Biochemist: The target is a RelE/ParE family toxin from a type II toxin-antitoxin system of an unclassified Reichenbachiella, and the binder is a nanobody.

Target sequence: MALQVNWSPLAQDKRKSILAFWIENNGDHSYSLKFNSLFKEATTQLSKFPYIGRPSDIPGVRIKIVRDYLLFYEDTKFTIEILTIWDSRQDPTNLKIDS

Starting nanobody: QVQLVESGGGLVQAGGSLRLSCAASGNIFIILQGGWYRQTPGSQRELVATIGPGTKGEAGNTNYVDSVKGRFTISGDNAKNTVYLQMSSLKPEDTAVYYCNLIALNRRTREEYSYWGQGTQVTVSS

Here is the predicted structure of the unmutated complex.
Amino acid sequence: MALQVNWSPLAQDKRKSILAFWIENNGDHSYSLKFNSLFKEATTQLSKFPYIGRPSDIPGVRIKIVRDYLLFYEDTKFTIEILTIWDSRQDPTNLKIDS
Amino acid sequence: QVQLVESGGGLVQAGGSLRLSCAASGNIFIILQGGWYRQTPGSQRELVATIGPGTKGEAGNTNYVDSVKGRFTISGDNAKNTVYLQMSSLKPEDTAVYYCNLIALNRRTREEYSYWGQGTQVTVSS
């Protein structure tokens, strides 16, 4: 029986921002639809096989890699909790710092 | 409120080495990115190095500003909520106040925050 997948409010916002970014940068919905499907496939897989994500340095927290995105999650007896999404390609050398 | 504690700064002669440490209080965080920044009087704070999230046994992706590549190494230890900057072959131009930055998920609140240290002075004499 597959575990229930719960998205934190933060993770939902991150997913929405990722999908919106691809619509804006591509000028159409093709990559946005592709990533939406990839996230759905990944979480469906986690619901059936909670251990397939790589263990993080934090006990109980695992990472599922989806292309260049890292889904941080933890499992309970009954649920998969999606904590956040991190973009592994973020280049900090271009970040501006407010003073 | 979370507080970051930087240590390891000080006075060193050119060509020398220092190791900076930045530790967050508590252990309820998942560190998503660690970073070191530096600032001289009258200038904006400049990025030095960052490290992304790692998996168990594998370090996260690192990035460096060109002026420190090959001389500085950033590393992290999520079990200790600590990020390090190993500085070697130091030059007078590296003299600055160094600030630690952590982007971390609070596991209790499920919210992501950016935290800054108070800064530690590094002075490299010629």
């Amino acid at each position: 029986m597959a575990l229930q997948v719960n998205w934190s409010p933060l993770a939902q916002d991150k997913r929405k921002s990722i999908l919106a970014f691809w619509i804006e940068n591509n000028g159409d919905h093709s990559y946005s639809l592709k990533f939406n499907s990839l996230f759905k496939e990944a979480t469906t897989q986690l619901s059936k096989f909670p251990y397939i994500g790589r263990p993080s340095d934090i006990p109980g927290v695992r990472i599922k890699i989806v292309r260049d995105y890292l889904l941080f999650y933890e499992d309970t007896k009954f649920t998969i909790e999606i904590l956040t999404i991190w973009d592994s390609r973020q280049d900090p050398t271009n970040l501006k710092i407010d003073s | 409120q979370v507080q970051l504690v930087e240590s390891g700064g000080g006075l060193v002669q050119a060509g020398g080495s220092l190791r900076l440490s930045c530790a967050a209080s508590g252990n309820i965080f998942i560190i998503l990115q660690g970073g070191w920044y530096r600032q001289t009087p009258g200038s904006q704070r400049e990025l030095v190095a960052t490290i992304g999230p790692g998996t168990k046994g594998e370090a996260g992706n690192t990035n460096y500003v060109d002026s420190v590549k090959g001389r500085f190494t950033i590393s992290g230890d999520n079990a200790k909520n600590t990020v390090y900057l190993q500085m070697s072959s130091l030059k007078p131009e590296d003299t600055a106040v160094y600030y630690c930055n952590l982007i971390a998920l609070n596991r209790r609140t499920r919210e992501e925050y950016s935290y800054w240290g108070q800064g530690t002075q590094v002075t490299v004499s010629s």

Where does it sit?

Structural biologist: Across the target's strands around F72, T84 and W86, reaching the loop from R54 to V61, a helix bearing L10 and K14, and the C-terminal tail. Numbering is sequential along each chain, not an antibody scheme. All structures and outcomes here are computed, and none is a measurement.

Biochemist: Take R107->H in the binder's CDR3. The arginine touches target V61 and forms a salt bridge with target E74.

Structural biologist: This edit is predicted to be helpful, and the mutant becomes the parent sequence, the best so far. H107 makes no lasting contact, and binder L105 and R110 lose some of theirs, but binder F29 settles against target I58, V61 and L83. Removing the long arginine may open that greasy patch to the ring.

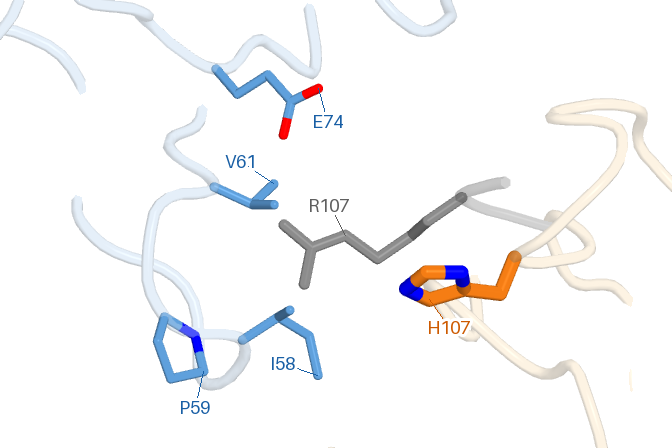
R107->H near target V61 and E74, with the old side chain gray, the new one orange and target residues blue. These views use one predicted model apiece and draw its polar contacts as dashes; only those that persist from model to model count as bonds in the text.

Biochemist: What about F29->Y, I30->M and L105->D? In CDR1, F29 covers that patch and I30 meets target V61 and F72, while L105 grazes target L10, L83 and T84.

Structural biologist: A much poorer predicted binder, with no reliable placement. Adding a hydroxyl and a charge beside hydrophobic surface could be costly, but no edit can be singled out.

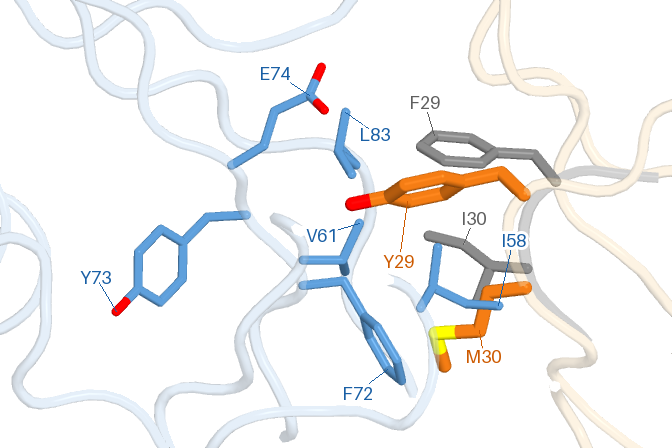
F29->Y and I30->M overlaid on the parent's pose, near target I58, V61, F72 and L83.

Biochemist: And L32->T? This CDR1 leucine rests against target F72, T84 and W86.

Structural biologist: It is predicted to be very harmful, leaving the pose uncertain. Threonine is shorter and more polar, so it probably fills the space by those aromatic rings poorly.

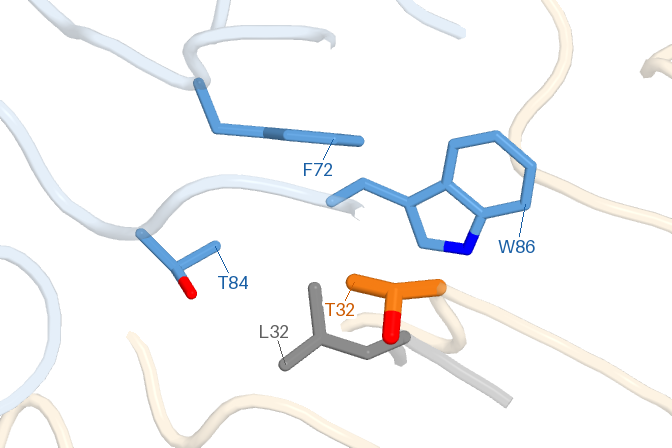
L32->T beside target F72, T84 and W86.

Biochemist: Now K56->R, R110->Y and S114->N. K56 in CDR2 shares a backbone hydrogen bond with target P55. In CDR3, R110 pairs with target E74 and S114 touches target D98.

Structural biologist: The combination is predicted to be harmful. R56 keeps the backbone bond, Y110 trades the salt bridge for target S8 and P9, and N114 loses touch. Binder T55 also loses its hydrogen bond to target R54, though binder N78 gains one to target D57. The lost polar contacts may be responsible.

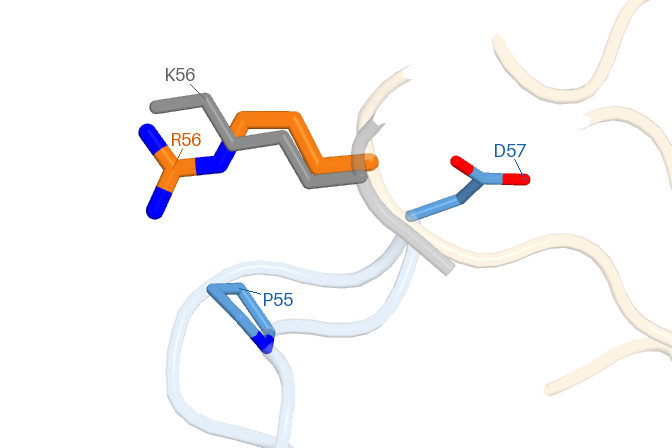
K56->R near target P55 and D57.

Biochemist: How does L32->V fare at that contact with target F72, T84 and W86?

Structural biologist: It too is a far poorer predicted binder, without a dependable pose. Valine is hydrophobic, so polarity alone cannot explain the threonine result. Both are short and branch near the backbone, suggesting that leucine's reach and shape matter.

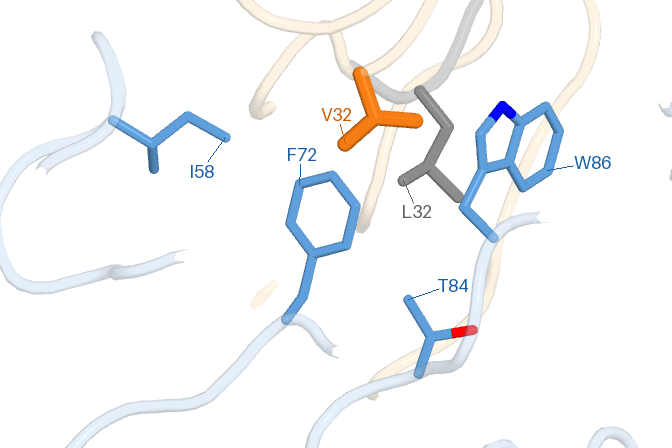
L32->V among target I58, F72, T84 and W86.

Biochemist: Next door is Q33->N, where the glutamine lies against target W86.

Structural biologist: That is predicted to be strongly harmful. N33 still touches W86, and binder N78 and H107 gain hydrogen bonds, but F29 leaves the target's hydrophobic patch. That loss may be the cost, though the contacts don't show why it happens.

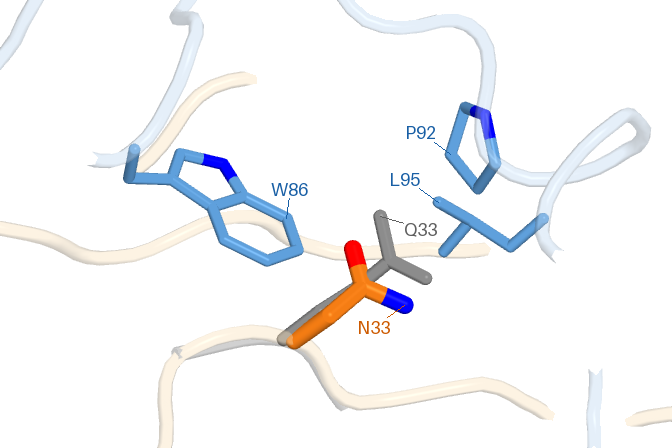
Q33->N near target W86, P92 and L95.

Biochemist: What of T55->V in CDR2? The threonine hydrogen-bonds to target R54 and touches target I63.

Structural biologist: It is predicted to be harmless but no improvement, so the parent sequence stays. V55 leans on R54 without the bond, while binder I103 and L105 pick up target L95 and T84. The hydroxyl seems dispensable.

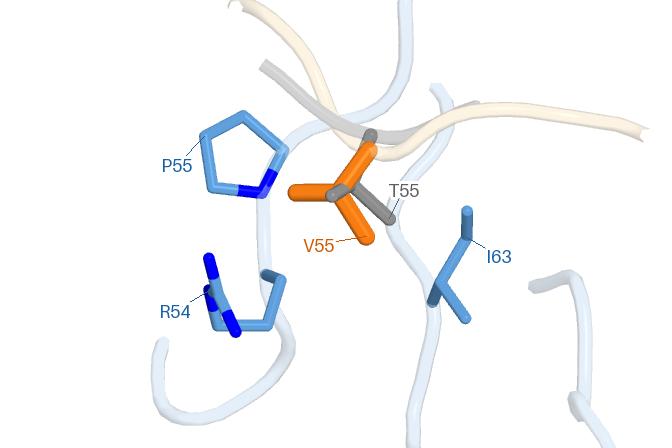
T55->V beside target R54, P55 and I63.

Biochemist: Consider I30->M, T50->L and P53->M. I30 meets target V61 and F72. In CDR2, T50 touches target P92, and P53 sits against target F72 and W86.

Structural biologist: Together they are predicted to be very harmful, and no convincing pose emerges. All the new residues are hydrophobic, so shape or the loss of proline's rigidity may be the trouble.

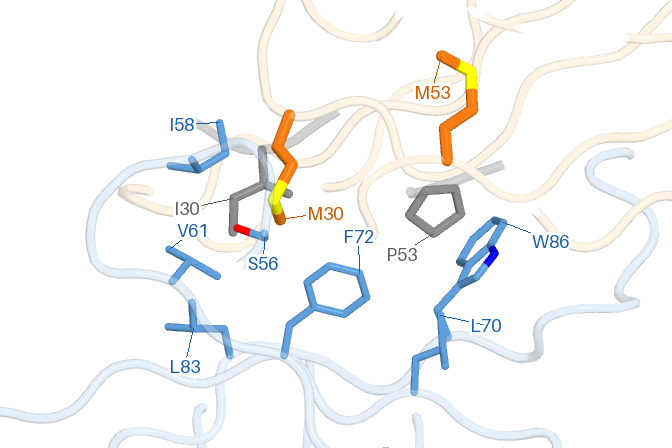
I30->M and P53->M near target V61, L70, F72 and W86.

Biochemist: Then T50->D, T55->D and R110->L, whose old side chains meet target P92, R54 and I63, and E74, respectively?

Structural biologist: This mutant is a much poorer predicted binder and cannot be placed with confidence. Aspartate might pair with R54, but the edits also put charges near nonpolar residues and remove a salt bridge. Any of these could contribute.

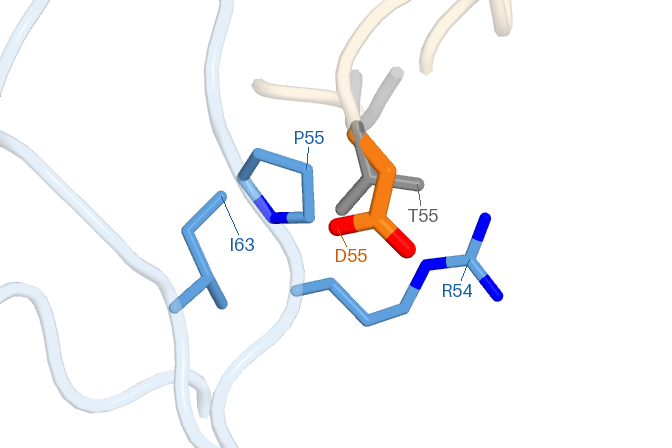
T55->D overlaid on the parent's pose, near target R54, P55 and I63.

Biochemist: How about G54->A, T55->M and E111->Q? G54 skims target I63, T55 contacts target R54 and I63, and E111 in CDR3 has no stable partner.

Structural biologist: It is a better predicted binder and becomes the parent sequence. M55 reaches target I65 as well as R54 and I63, while A54 and Q111 make only glancing contacts. Binder P53 adds target L70, and L105 adds target L10 and T84. Methionine's nonpolar reach is a plausible reason, though the edits aren't separated.

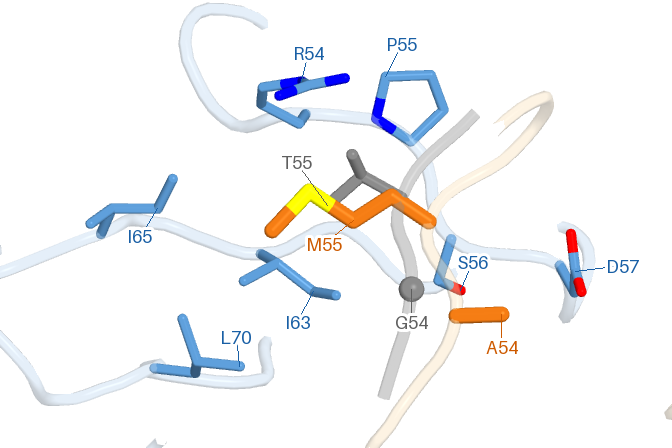
G54->A and T55->M near target R54, I63, I65 and L70.

Biochemist: Next, F29->D, replacing the ring that covers target I58, V61 and L83.

Structural biologist: Surprisingly, it is predicted to be harmless, though it isn't kept. D29 retains only I58, while binder I30 gains that residue too, M55 gains target L70 and L105 gains target F72. Such adjustments may compensate. The ring is evidently not essential here, which weakens my earlier explanations based on F29.

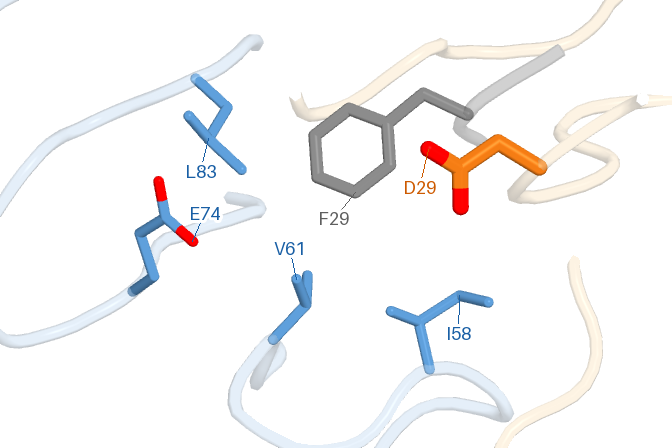
F29->D near target I58, V61, E74 and L83.

Biochemist: And M55->I, K56->R and E58->Y in CDR2? M55 spans target R54, I63 and I65, K56 bonds to target P55, and E58 forms a salt bridge with target R54.

Structural biologist: The set is predicted to be harmful. R56 keeps its backbone bond, but I55 misses I65, Y58 merely brushes R54, and binder P53 loses target L70. New framework contacts apparently don't make up for the lost reach and charge pairing.

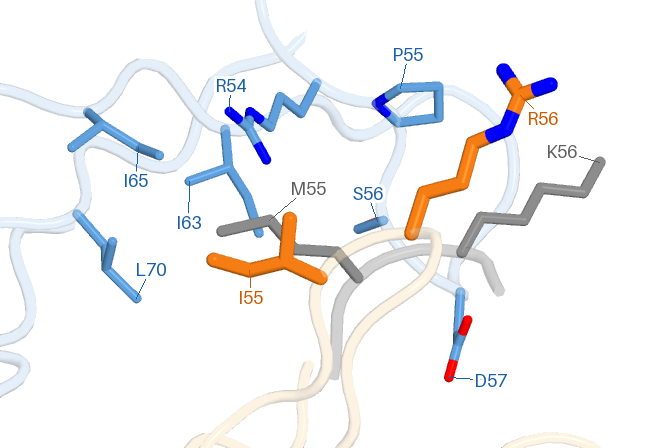
M55->I and K56->R near target R54, P55, I63 and I65.

Biochemist: What does M55->R do alone, at that contact with target R54, I63 and I65?

Structural biologist: It gives a poorer predicted binder. R55 still touches R54 and I63, but loses I65 and brings its positive charge close to R54. Repulsion and weaker packing probably both count.

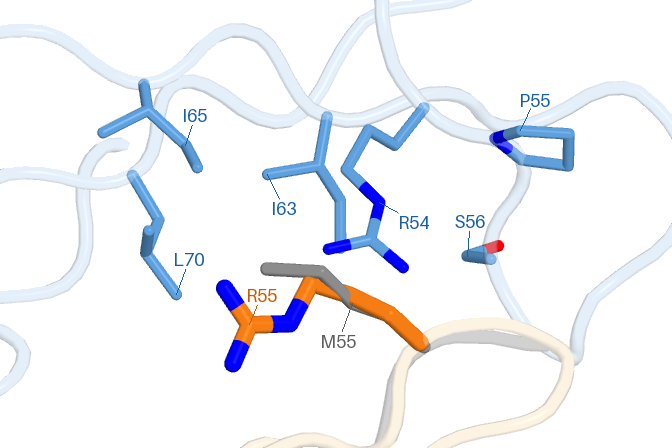
M55->R beside target R54, I63 and I65.

Biochemist: Take I30->R, G57->F and E112->D. I30 meets target V61 and F72, and G57 in CDR2 grazes target D57. E112 in CDR3 touches target L10 and pairs with target K14.

Structural biologist: They are predicted to be severely harmful. The pose shifts: R30 contacts target I58 instead, F57 lies against target R54 and I63, and binder M55 loses R54. D112 keeps the salt bridge but not L10. A charge in the hydrophobic core and a ring replacing glycine could each dislodge the loops.

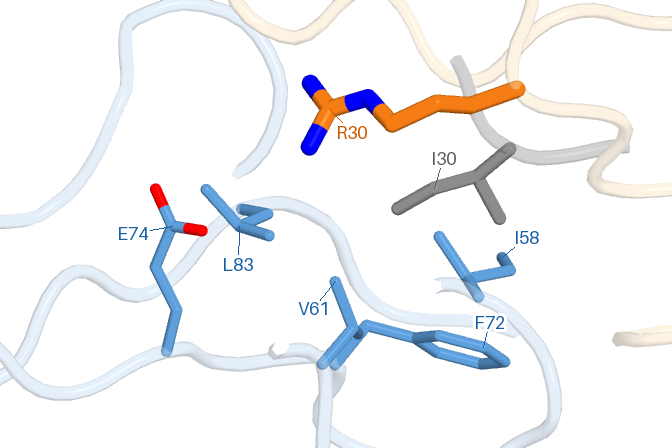
I30->R near target I58, V61, F72 and L83.

Biochemist: Now Q33->N, T50->R and L105->V. Q33 rests on target W86, T50 has no lasting contact in this parent sequence, and L105 touches target L10 and T84.

Structural biologist: This combination is predicted to be helpful and becomes the parent sequence. N33 keeps W86, V105 makes only light contact, and R50 lies along target P92 and L95. Binder Y37 and N63 gain target I97 and P92, and binder S114 hydrogen-bonds to the backbone of I97. A closer hold on the tail may explain it. Since Q33->N alone was predicted to be strongly harmful in an earlier parent, its effect may depend on its neighbours, or the other edits may outweigh it.

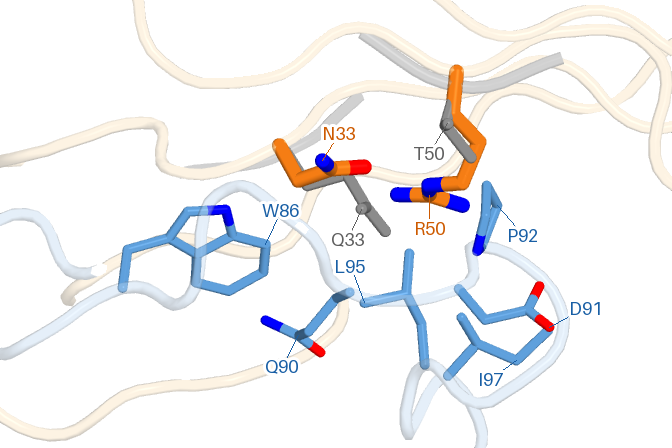
Q33->N and T50->R near target W86, P92, L95 and I97.

Biochemist: What about I30->F, P53->R and G57->S? I30 now contacts target I58, F72 and L83, P53 meets target L70, F72 and W86, and G57 skims target D57.

Structural biologist: The result is a far poorer predicted binder with no trustworthy pose. Extra bulk and charge around F72 may not fit, though the individual effects are unknown.

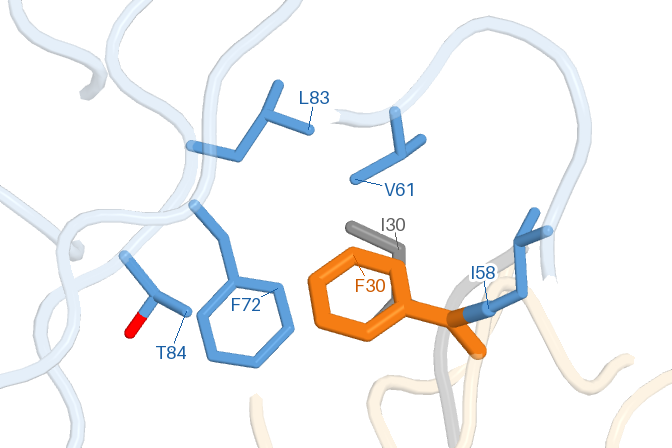
I30->F near target I58, V61, F72 and L83.

Biochemist: Which design comes out best overall?

Structural biologist: The one carrying Q33->N, T50->R, G54->A, T55->M, L105->V, R107->H and E111->Q. It is a much better predicted binder than the start, with a confidently modelled interface.

Its sequence: QVQLVESGGGLVQAGGSLRLSCAASGNIFIILNGGWYRQTPGSQRELVARIGPAMKGEAGNTNYVDSVKGRFTISGDNAKNTVYLQMSSLKPEDTAVYYCNLIAVNHRTRQEYSYWGQGTQVTVSS

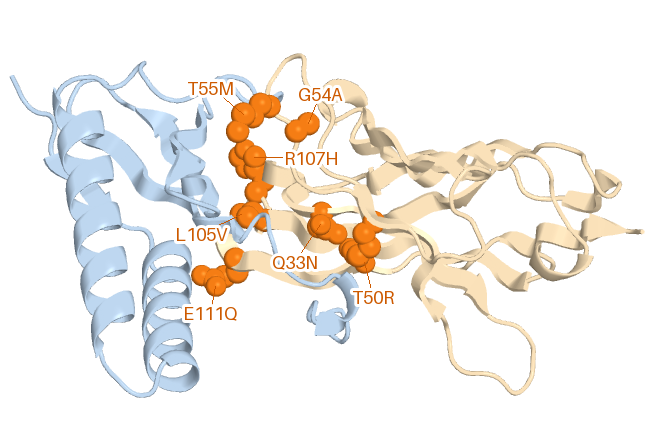
The whole final complex, with the target pale blue, the binder pale orange and side chains that differ from the start as orange spheres.

Biochemist: So what does this target want from a binder?

Structural biologist: The predictions favor closely fitted nonpolar side chains around target F72 and W86, supplied by binder I30, L32 and P53. The evidence is clearest for leucine at 32, since I30 and P53 change only alongside other edits. Binder position 55 seems to suit a long, uncharged side chain reaching target I63 and I65, and the best design holds the target's tail through R50, Y37, S114 and W116.

Around that core, the best design keeps K56's backbone bond to target P55 and the salt bridges from binder E58, R110 and E112 to target R54, E74 and K14. Position 29 is more forgiving, and 107 does better without its arginine. The predictions argue against shortening L32, placing positive charge at 55 and, less certainly, adding bulk or charge at 30 and 53.